Scientist: The surface this nanobody covers on its target, an alpha/beta hydrolase from an Acidobacteriota bacterium, is mostly loops and the end of a helix. Here are the sequences.

Target: MEQKVLLLHGMGRTRGSLRNAARRLEALGWHTRRVGYPSLTRPIERLAEHVAEKIRGETARLHFVTHSLGGLVLRRLLHSHRPVNLGRVVMLAPPNRGSRLARRLSRVGRVVPAVRQLALSEEELARLLGPIDFELLVVAGTRGVGPLRWLDTTASDGIVTVDETFAGRFGDTFVVRRGHTFIMNSPEVLARIDQFLREGSG

Starting nanobody: EVQLQASGGGLVQPGGSLRLSCAASGISLSVVNLSWYRQAPGKQREVVATIPRSGYKAYQDSVEGRFTISRDMAKNTVYLQMNSLKPEDTAVYFCNARLFGRRARDYWGQGTQVTVSS

In silico complex, binder last:
Amino acid sequence: MEQKVLLLHGMGRTRGSLRNAARRLEALGWHTRRVGYPSLTRPIERLAEHVAEKIRGETARLHFVTHSLGGLVLRRLLHSHRPVNLGRVVMLAPPNRGSRLARRLSRVGRVVPAVRQLALSEEELARLLGPIDFELLVVAGTRGVGPLRWLDTTASDGIVTVDETFAGRFGDTFVVRRGHTFIMNSPEVLARIDQFLREGSG
Amino acid sequence: EVQLQASGGGLVQPGGSLRLSCAASGISLSVVNLSWYRQAPGKQREVVATIPRSGYKAYQDSVEGRFTISRDMAKNTVYLQMNSLKPEDTAVYFCNARLFGRRARDYWGQGTQVTVSS
Repeated sequence: MEQKVLLLHGMGRTRGSLRNAARRLEALGWHTRRVGYPSLTRPIERLAEHVAEKIRGETARLHFVTHSLGGLVLRRLLHSHRPVNLGRVVMLAPPNRGSRLARRLSRVGRVVPAVRQLALSEEELARLLGPIDFELLVVAGTRGVGPLRWLDTTASDGIVTVDETFAGRFGDTFVVRRGHTFIMNSPEVLARIDQFLREGSG
Repeated sequence: EVQLQASGGGLVQPGGSLRLSCAASGISLSVVNLSWYRQAPGKQREVVATIPRSGYKAYQDSVEGRFTISRDMAKNTVYLQMNSLKPEDTAVYFCNARLFGRRARDYWGQGTQVTVSS
């Protein structure tokens, strides 16, 4: 049975941000594909449509590894354009409950559409993204540099708190002492991803 | 013990229809994602249609518009309505229930043969 790992980048990033993670997963025997989307210009539902069109026709079992916003784009994709061949999902630092940082930024100025959606109430966001009806590993960071360190002492990767990721609520959880931006480059994170993609929930 | 019993296969002419059924026991359909798979001789088993517990249906491109997956929660049964059948739809069809979460597991039914031939 053929399998692929699709990688979805975060806010303000491109497919290139996941190049190292893709290379390392390929060294572990995975066939990978990085899928880009215009994270700065469209709301999440349109980003999900964009990804759905790019992956149309894939016949292999599709696992997903997502970073940050990419996890929410994927949730919407699975809610409205679910591939028939879905495998397992790993979300790296996903703001699944929204983002207190996004709520603060939205109060002080205009933000891009997807950031505005991270400021929605948890209930509004859940309606947009749909239920979690797939095998999930959440990876959350606790050591970051970024604006969240100015706001409080809540465990976070500097941008997204552990609590905001759904860590401990759904699926498996792996917490690491890494920051938000490069969490996917950590060897221990990549080893955990590989184990989960091969063995599923433990 | 979880059991899935697939039935409804048979021989049909091109353009014909069949309805496959898969009765589940030992597990509620409300807690699983349900799929139909098929395997042609000498080929890998492939997913044809899925209905996750959320109810949003997904289909392989080659059958979209012709096949319909559905479920009856009262009868604990999942169905595959296959219309406009083609010779390339000839395969053994299997139902699958995937329980997910900390104890993710696949349960498989026995296959039912579908043959589309002139």

What meets that surface?

Colleague: The binder's CDR2, with Asn33 from CDR1, lies along the target's Pro131 to Asp133 and its stretch from His79 to Val84. CDR3 reaches the target's Glu135 and C-terminal tail. Numbering is sequential along each chain, not an antibody scheme. All structures and binding outcomes here are computed, with no measured affinities behind them. Each mutant is compared with the parent, meaning the best design so far.

Scientist: Take Tyr56 to Ser with Arg98 to Trp. The tyrosine rests against the target's His79, and the arginine sits near a like charge, the target's Arg61. Is the pair predicted to undermine what the parent does well?

Colleague: Yes, it undermines it, and the mutant has no reliable placement on the target. Removing a possible repulsion isn't enough here. The lost tyrosine contact or the bulky tryptophan could be responsible, so the parent stays.

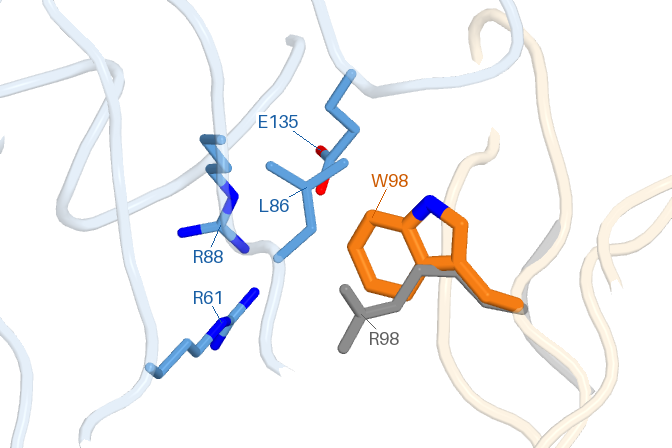
Arg98 to Trp, overlaid on the parent's pose near target Arg61 and Glu135, with the old side chain gray, the new one orange and target residues blue. The close-ups each come from a single predicted structure, whose polar contacts are dashed; the text counts only contacts that most of the models share.

Scientist: Pro52 in CDR2 lies against the target's Arg82 and Asp133. Is the nanobody a worse binder after Pro52 to Thr?

Colleague: No, it is predicted to bind about the same. Threonine keeps the Arg82 contact but not the one with Asp133, and the binder's Gly101 loses a backbone hydrogen bond to target Ser201. The similar size seems tolerated, but proline stays.

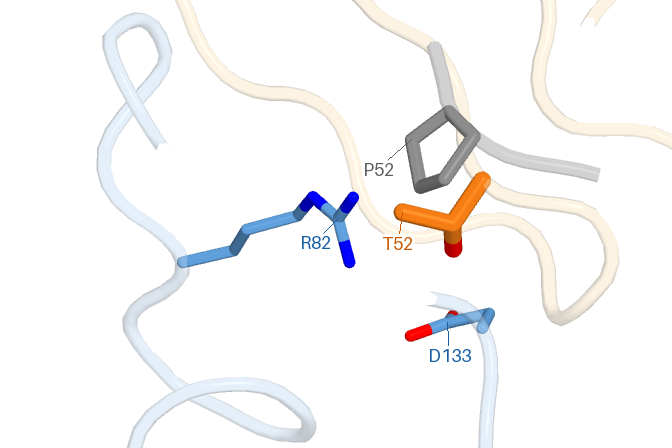
Pro52 to Thr, beside target Arg82 and Asp133.

Scientist: Phe100 in CDR3 only grazes the target from Ile132 to Glu135. Is the Phe100 to Asn mutant going to bind worse?

Colleague: Yes, worse in the prediction, with no trustworthy binding position. Even a light contact may depend on nonpolar surface, which a small amide supplies poorly. Phenylalanine stays.

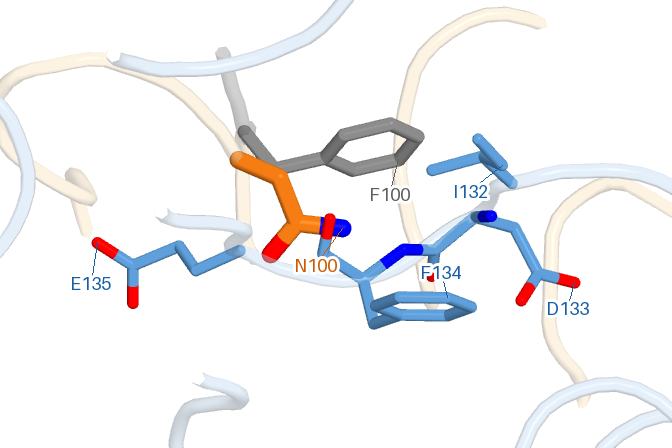
Phe100 to Asn, overlaid on the parent's pose near target Ile132, Asp133, Phe134 and Glu135.

Scientist: Consider Pro52 to Asn with Arg53 to Gly. The proline meets target Arg82 and Asp133, and Arg53 hydrogen-bonds to the backbone of target Ile132. Would swapping the parent for this mutant improve our hit?

Colleague: No, it's a large predicted setback, and the complex becomes uncertain. Trading a rigid proline and an arginine for asparagine and flexible glycine may loosen CDR2 and forfeit that bond. Neither mutation can be blamed alone, and both are dropped.

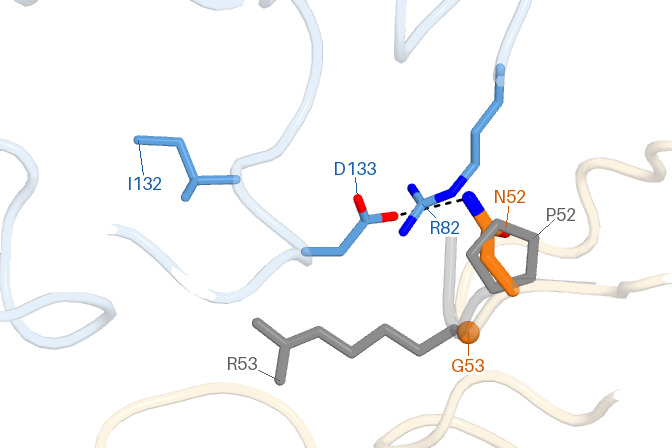
Pro52 to Asn and Arg53 to Gly, with target Arg82, Ile132 and Asp133.

Scientist: The target stretch that Phe100 brushes includes the acidic Asp133 and Glu135. Does Phe100 to Arg undermine the parent's binding?

Colleague: Yes, it is predicted to undermine it severely, leaving no dependable pose. Nearby acids don't guarantee a salt bridge. Since asparagine also does poorly, I infer that this position prefers a hydrophobic side chain. The parent is unchanged.

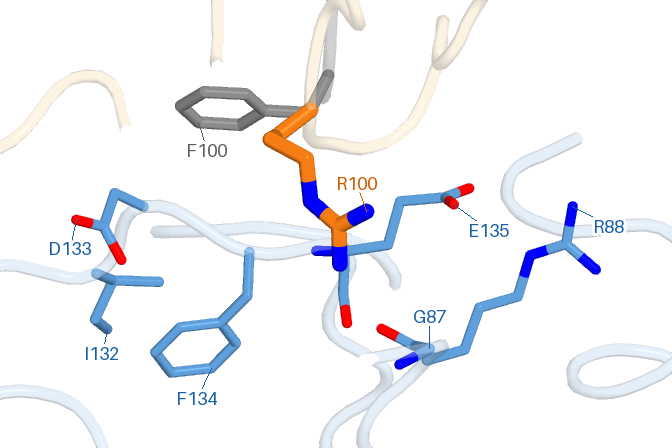
Phe100 to Arg, overlaid on the parent's pose near target Arg88, Asp133, Phe134 and Glu135.

Scientist: Back to Tyr56, with its ring against target His79. Is the nanobody a worse binder after Tyr56 to Val?

Colleague: No, it is predicted to bind better, and this becomes the parent. Valine only skims the target's Leu78, His79 and Arg82, and the bond from binder Gly101 to target Ser201 disappears, so the contacts don't explain the gain. Perhaps a compact side chain lets CDR2 settle more easily beside the helix.

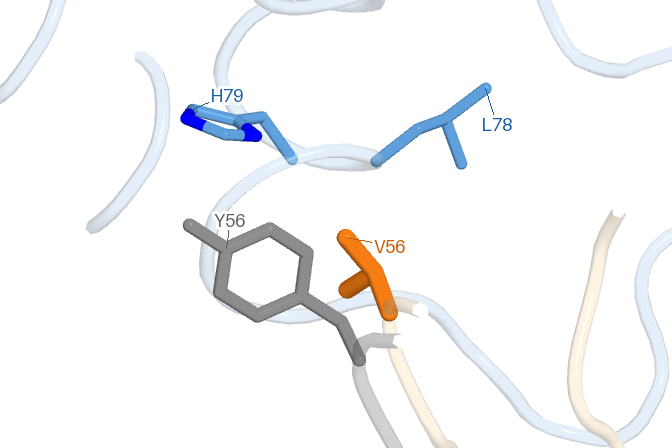
Tyr56 to Val, next to target Leu78 and His79.

Scientist: What about Pro52 to Arg with Arg98 to Asp? Pro52 still touches target Arg82 and Asp133, and Arg98 is still near target Arg61. Is this mutant going to bind worse?

Colleague: Yes, far worse by the prediction, and no convincing complex emerges. Arginine at 52 would put a long, positive side chain beside the target's Arg82. Aspartate at 98 might suit target Arg61 but could repel target Glu135. Either explanation is possible, and neither mutation is kept.

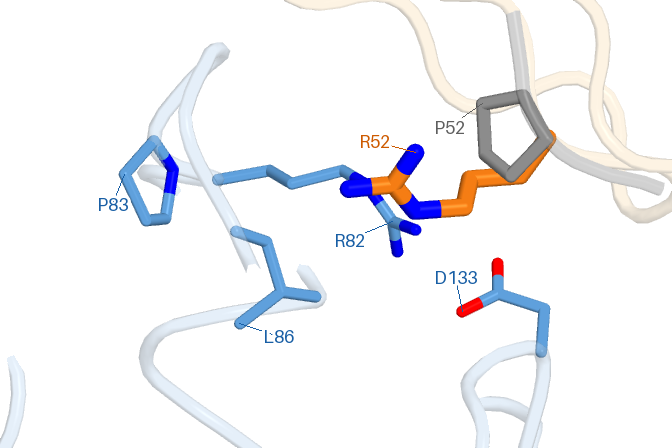
Pro52 to Arg, overlaid on the parent's pose near target Arg82, Pro83, Leu86 and Asp133.

Scientist: In this parent, Ala58 nestles against target Arg82 and Val84, while Phe100 lies on target Asp133, Phe134 and Glu135. Would a mutant with Ala58 to Tyr and Phe100 to Leu improve our hit?

Colleague: No, the prediction is a major setback, with its position on the target unresolved. Leucine preserves hydrophobic character, whereas tyrosine needs much more room than alanine. I suspect crowding at 58, though the pair can't establish that. The parent stands.

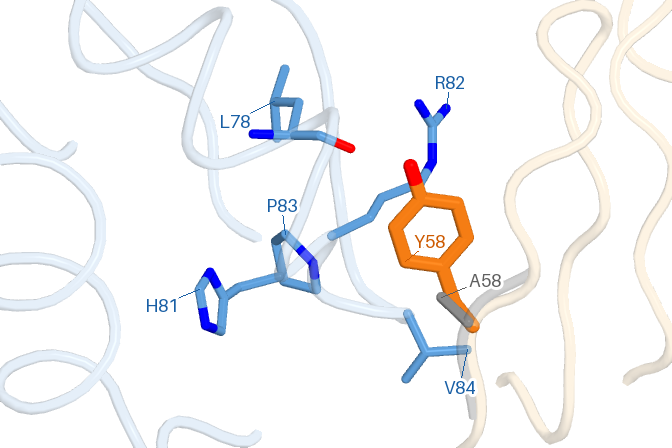
Ala58 to Tyr, overlaid on the parent's pose near target His81, Arg82, Pro83 and Val84.

Scientist: Now pair Arg98 to Lys with Phe100 to Ile. The arginine neighbors target Arg61, and the phenylalanine covers target Asp133 to Glu135. Does that undermine what the parent does well?

Colleague: No, it is predicted to build on it, and both mutations carry forward. Lys98 lightly touches target Glu135, and Ile100 rests on target Phe134. The positive charge may be better placed near an acid, while isoleucine keeps a hydrophobic contact. The credit can't be divided between them.

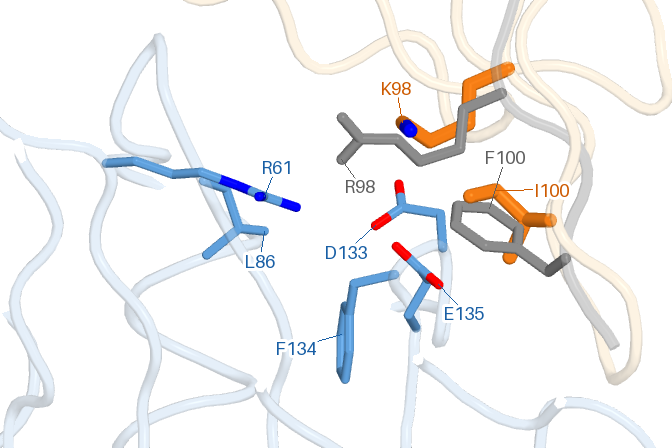
Arg98 to Lys and Phe100 to Ile, with target Arg61, Asp133, Phe134 and Glu135.

Scientist: Ile100 now meets target Phe134, and Gly101 just grazes target Phe170 and Ser201. Is the nanobody a worse binder after Ile100 to Leu and Gly101 to Lys?

Colleague: No, it is expected to bind better, giving a new parent. Leu100 spreads across target Asp133, Phe134 and Glu135. Lys101 finds no lasting partner, but the backbone of binder Arg102 gains a hydrogen bond to target Ser201. Leucine's shape or a shift in the loop could be helping. That leucine is acceptable here also strengthens my suspicion of Tyr58 in the earlier pair.

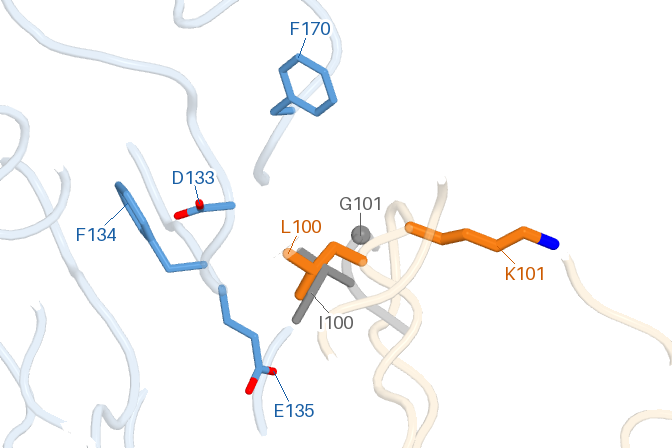
Ile100 to Leu and Gly101 to Lys, with target Asp133, Phe134, Glu135 and Phe170.

Scientist: Take Pro52 to Thr on this parent, where the proline again lies against target Arg82 and Asp133. Is that mutant going to bind worse?

Colleague: No, better in the prediction, so Thr52 is carried forward. It keeps both contacts and adds a hydrogen bond to Asp133, which proline cannot donate. Binder Val56 also settles against target Arg82, though Leu100 loses touch with target Glu135. The same mutation made little difference earlier, so the intervening changes may position threonine to make that bond.

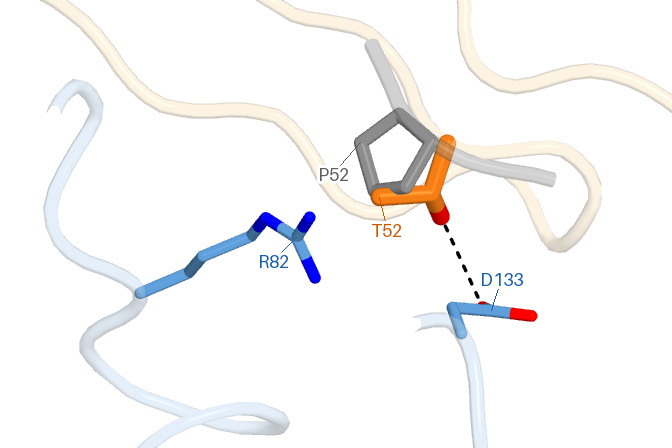
Pro52 to Thr in the later parent, beside target Arg82 and Asp133.

Scientist: Asn33 in CDR1 hydrogen-bonds to the backbone of target Asp133. Would swapping the parent for the Asn33 to Ala mutant improve our hit?

Colleague: No, it's a large computed setback. Alanine makes no persistent contact with the target. Its methyl group cannot replace the amide's hydrogen bond, which probably anchors the target loop. Asn33 stays.

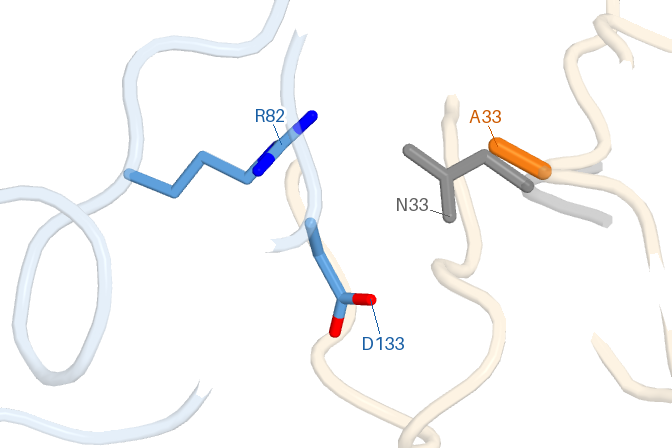
Asn33 to Ala, near target Arg82 and Asp133.

Scientist: Val56 rests against target Arg82. Does Val56 to Phe undermine the parent's binding?

Colleague: Yes, it is predicted to undermine it, even though phenylalanine touches target His79 and Ser80 as well as Arg82. Broader contact need not mean a better fit. Valine outdoes both tyrosine and phenylalanine here, suggesting that an aromatic ring is too bulky for the best arrangement. Valine remains.

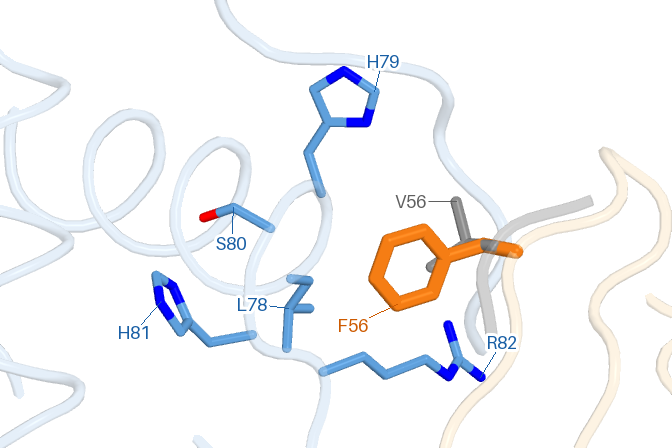
Val56 to Phe, with target His79, Ser80 and Arg82.

Scientist: Thr52 touches target Arg82 and hydrogen-bonds to target Asp133, while Tyr59 only brushes target Val84. Is the nanobody a worse binder after Thr52 to Ile and Tyr59 to Phe?

Colleague: Yes, it is predicted to bind far worse, so neither is kept. Ile52 touches the same residues but cannot make the hydrogen bond, and Phe59 still skims Val84. Binder Ser54 loses its bond to target Asp133 and its contact with target Pro131, and Val56 leaves target Arg82. A disrupted network around Asp133 seems the likeliest cause, although the change at 59 may contribute.

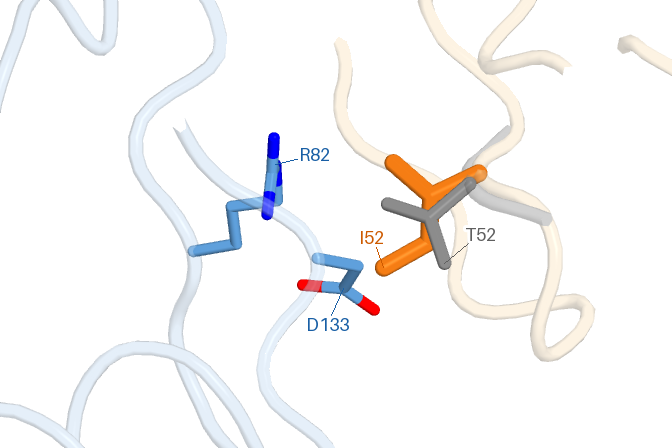
Thr52 to Ile, beside target Arg82 and Asp133.

Scientist: Consider Asn33 to Gln with Ser54 to Ile. Asn33 bonds to the backbone of target Asp133, and Ser54 bonds to Asp133 while touching target Pro131. Is this mutant going to bind worse?

Colleague: Yes, much worse in the prediction. The longer Gln33 bonds to target Arg82 instead, and Ile54 keeps only the Pro131 contact. Binder Thr50 gains a hydrogen bond to the backbone of target Val84, but the new bonds apparently don't make up for those lost at Asp133. Both mutations are dropped.

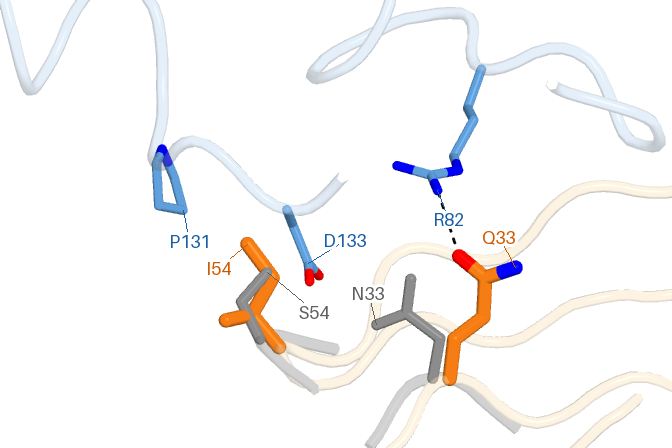
Asn33 to Gln and Ser54 to Ile, with target Arg82, Pro131 and Asp133.

Scientist: Which design comes out best overall?

Colleague: The one carrying Pro52 to Thr, Tyr56 to Val, Arg98 to Lys, Phe100 to Leu and Gly101 to Lys. It is predicted to bind far better than the starting nanobody, with a confidently modelled interface.

Its sequence is: EVQLQASGGGLVQPGGSLRLSCAASGISLSVVNLSWYRQAPGKQREVVATITRSGVKAYQDSVEGRFTISRDMAKNTVYLQMNSLKPEDTAVYFCNAKLLKRRARDYWGQGTQVTVSS

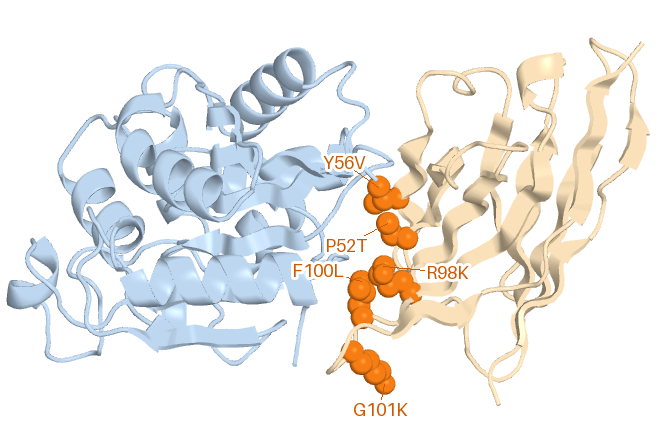
The whole final complex, with the target pale blue, the binder pale orange and side chains that differ from the start as orange spheres.

Scientist: So what does this target want from a binder?

Colleague: Above all, the predictions favor a polar network around the target's Asp133. In the best design, binder Asn33 bonds to its backbone, Thr52 and Ser54 hydrogen-bond to it, and Arg53 forms a salt bridge with it while bonding to the backbone of target Ile132.

Beside that, they favor compact nonpolar side chains: binder Val56 and Ala58 against target Arg82, and Ala58 and Val47 against target Val84. In CDR3, they favor a hydrophobic residue such as Leu100 on target Phe134, with Lys98 forming a salt bridge to target Glu135.

They disfavor polar or charged residues at binder position 100, aromatic rings at 56 and probably 58, and changes that give up hydrogen bonds to the target's Asp133, even when new contacts appear elsewhere.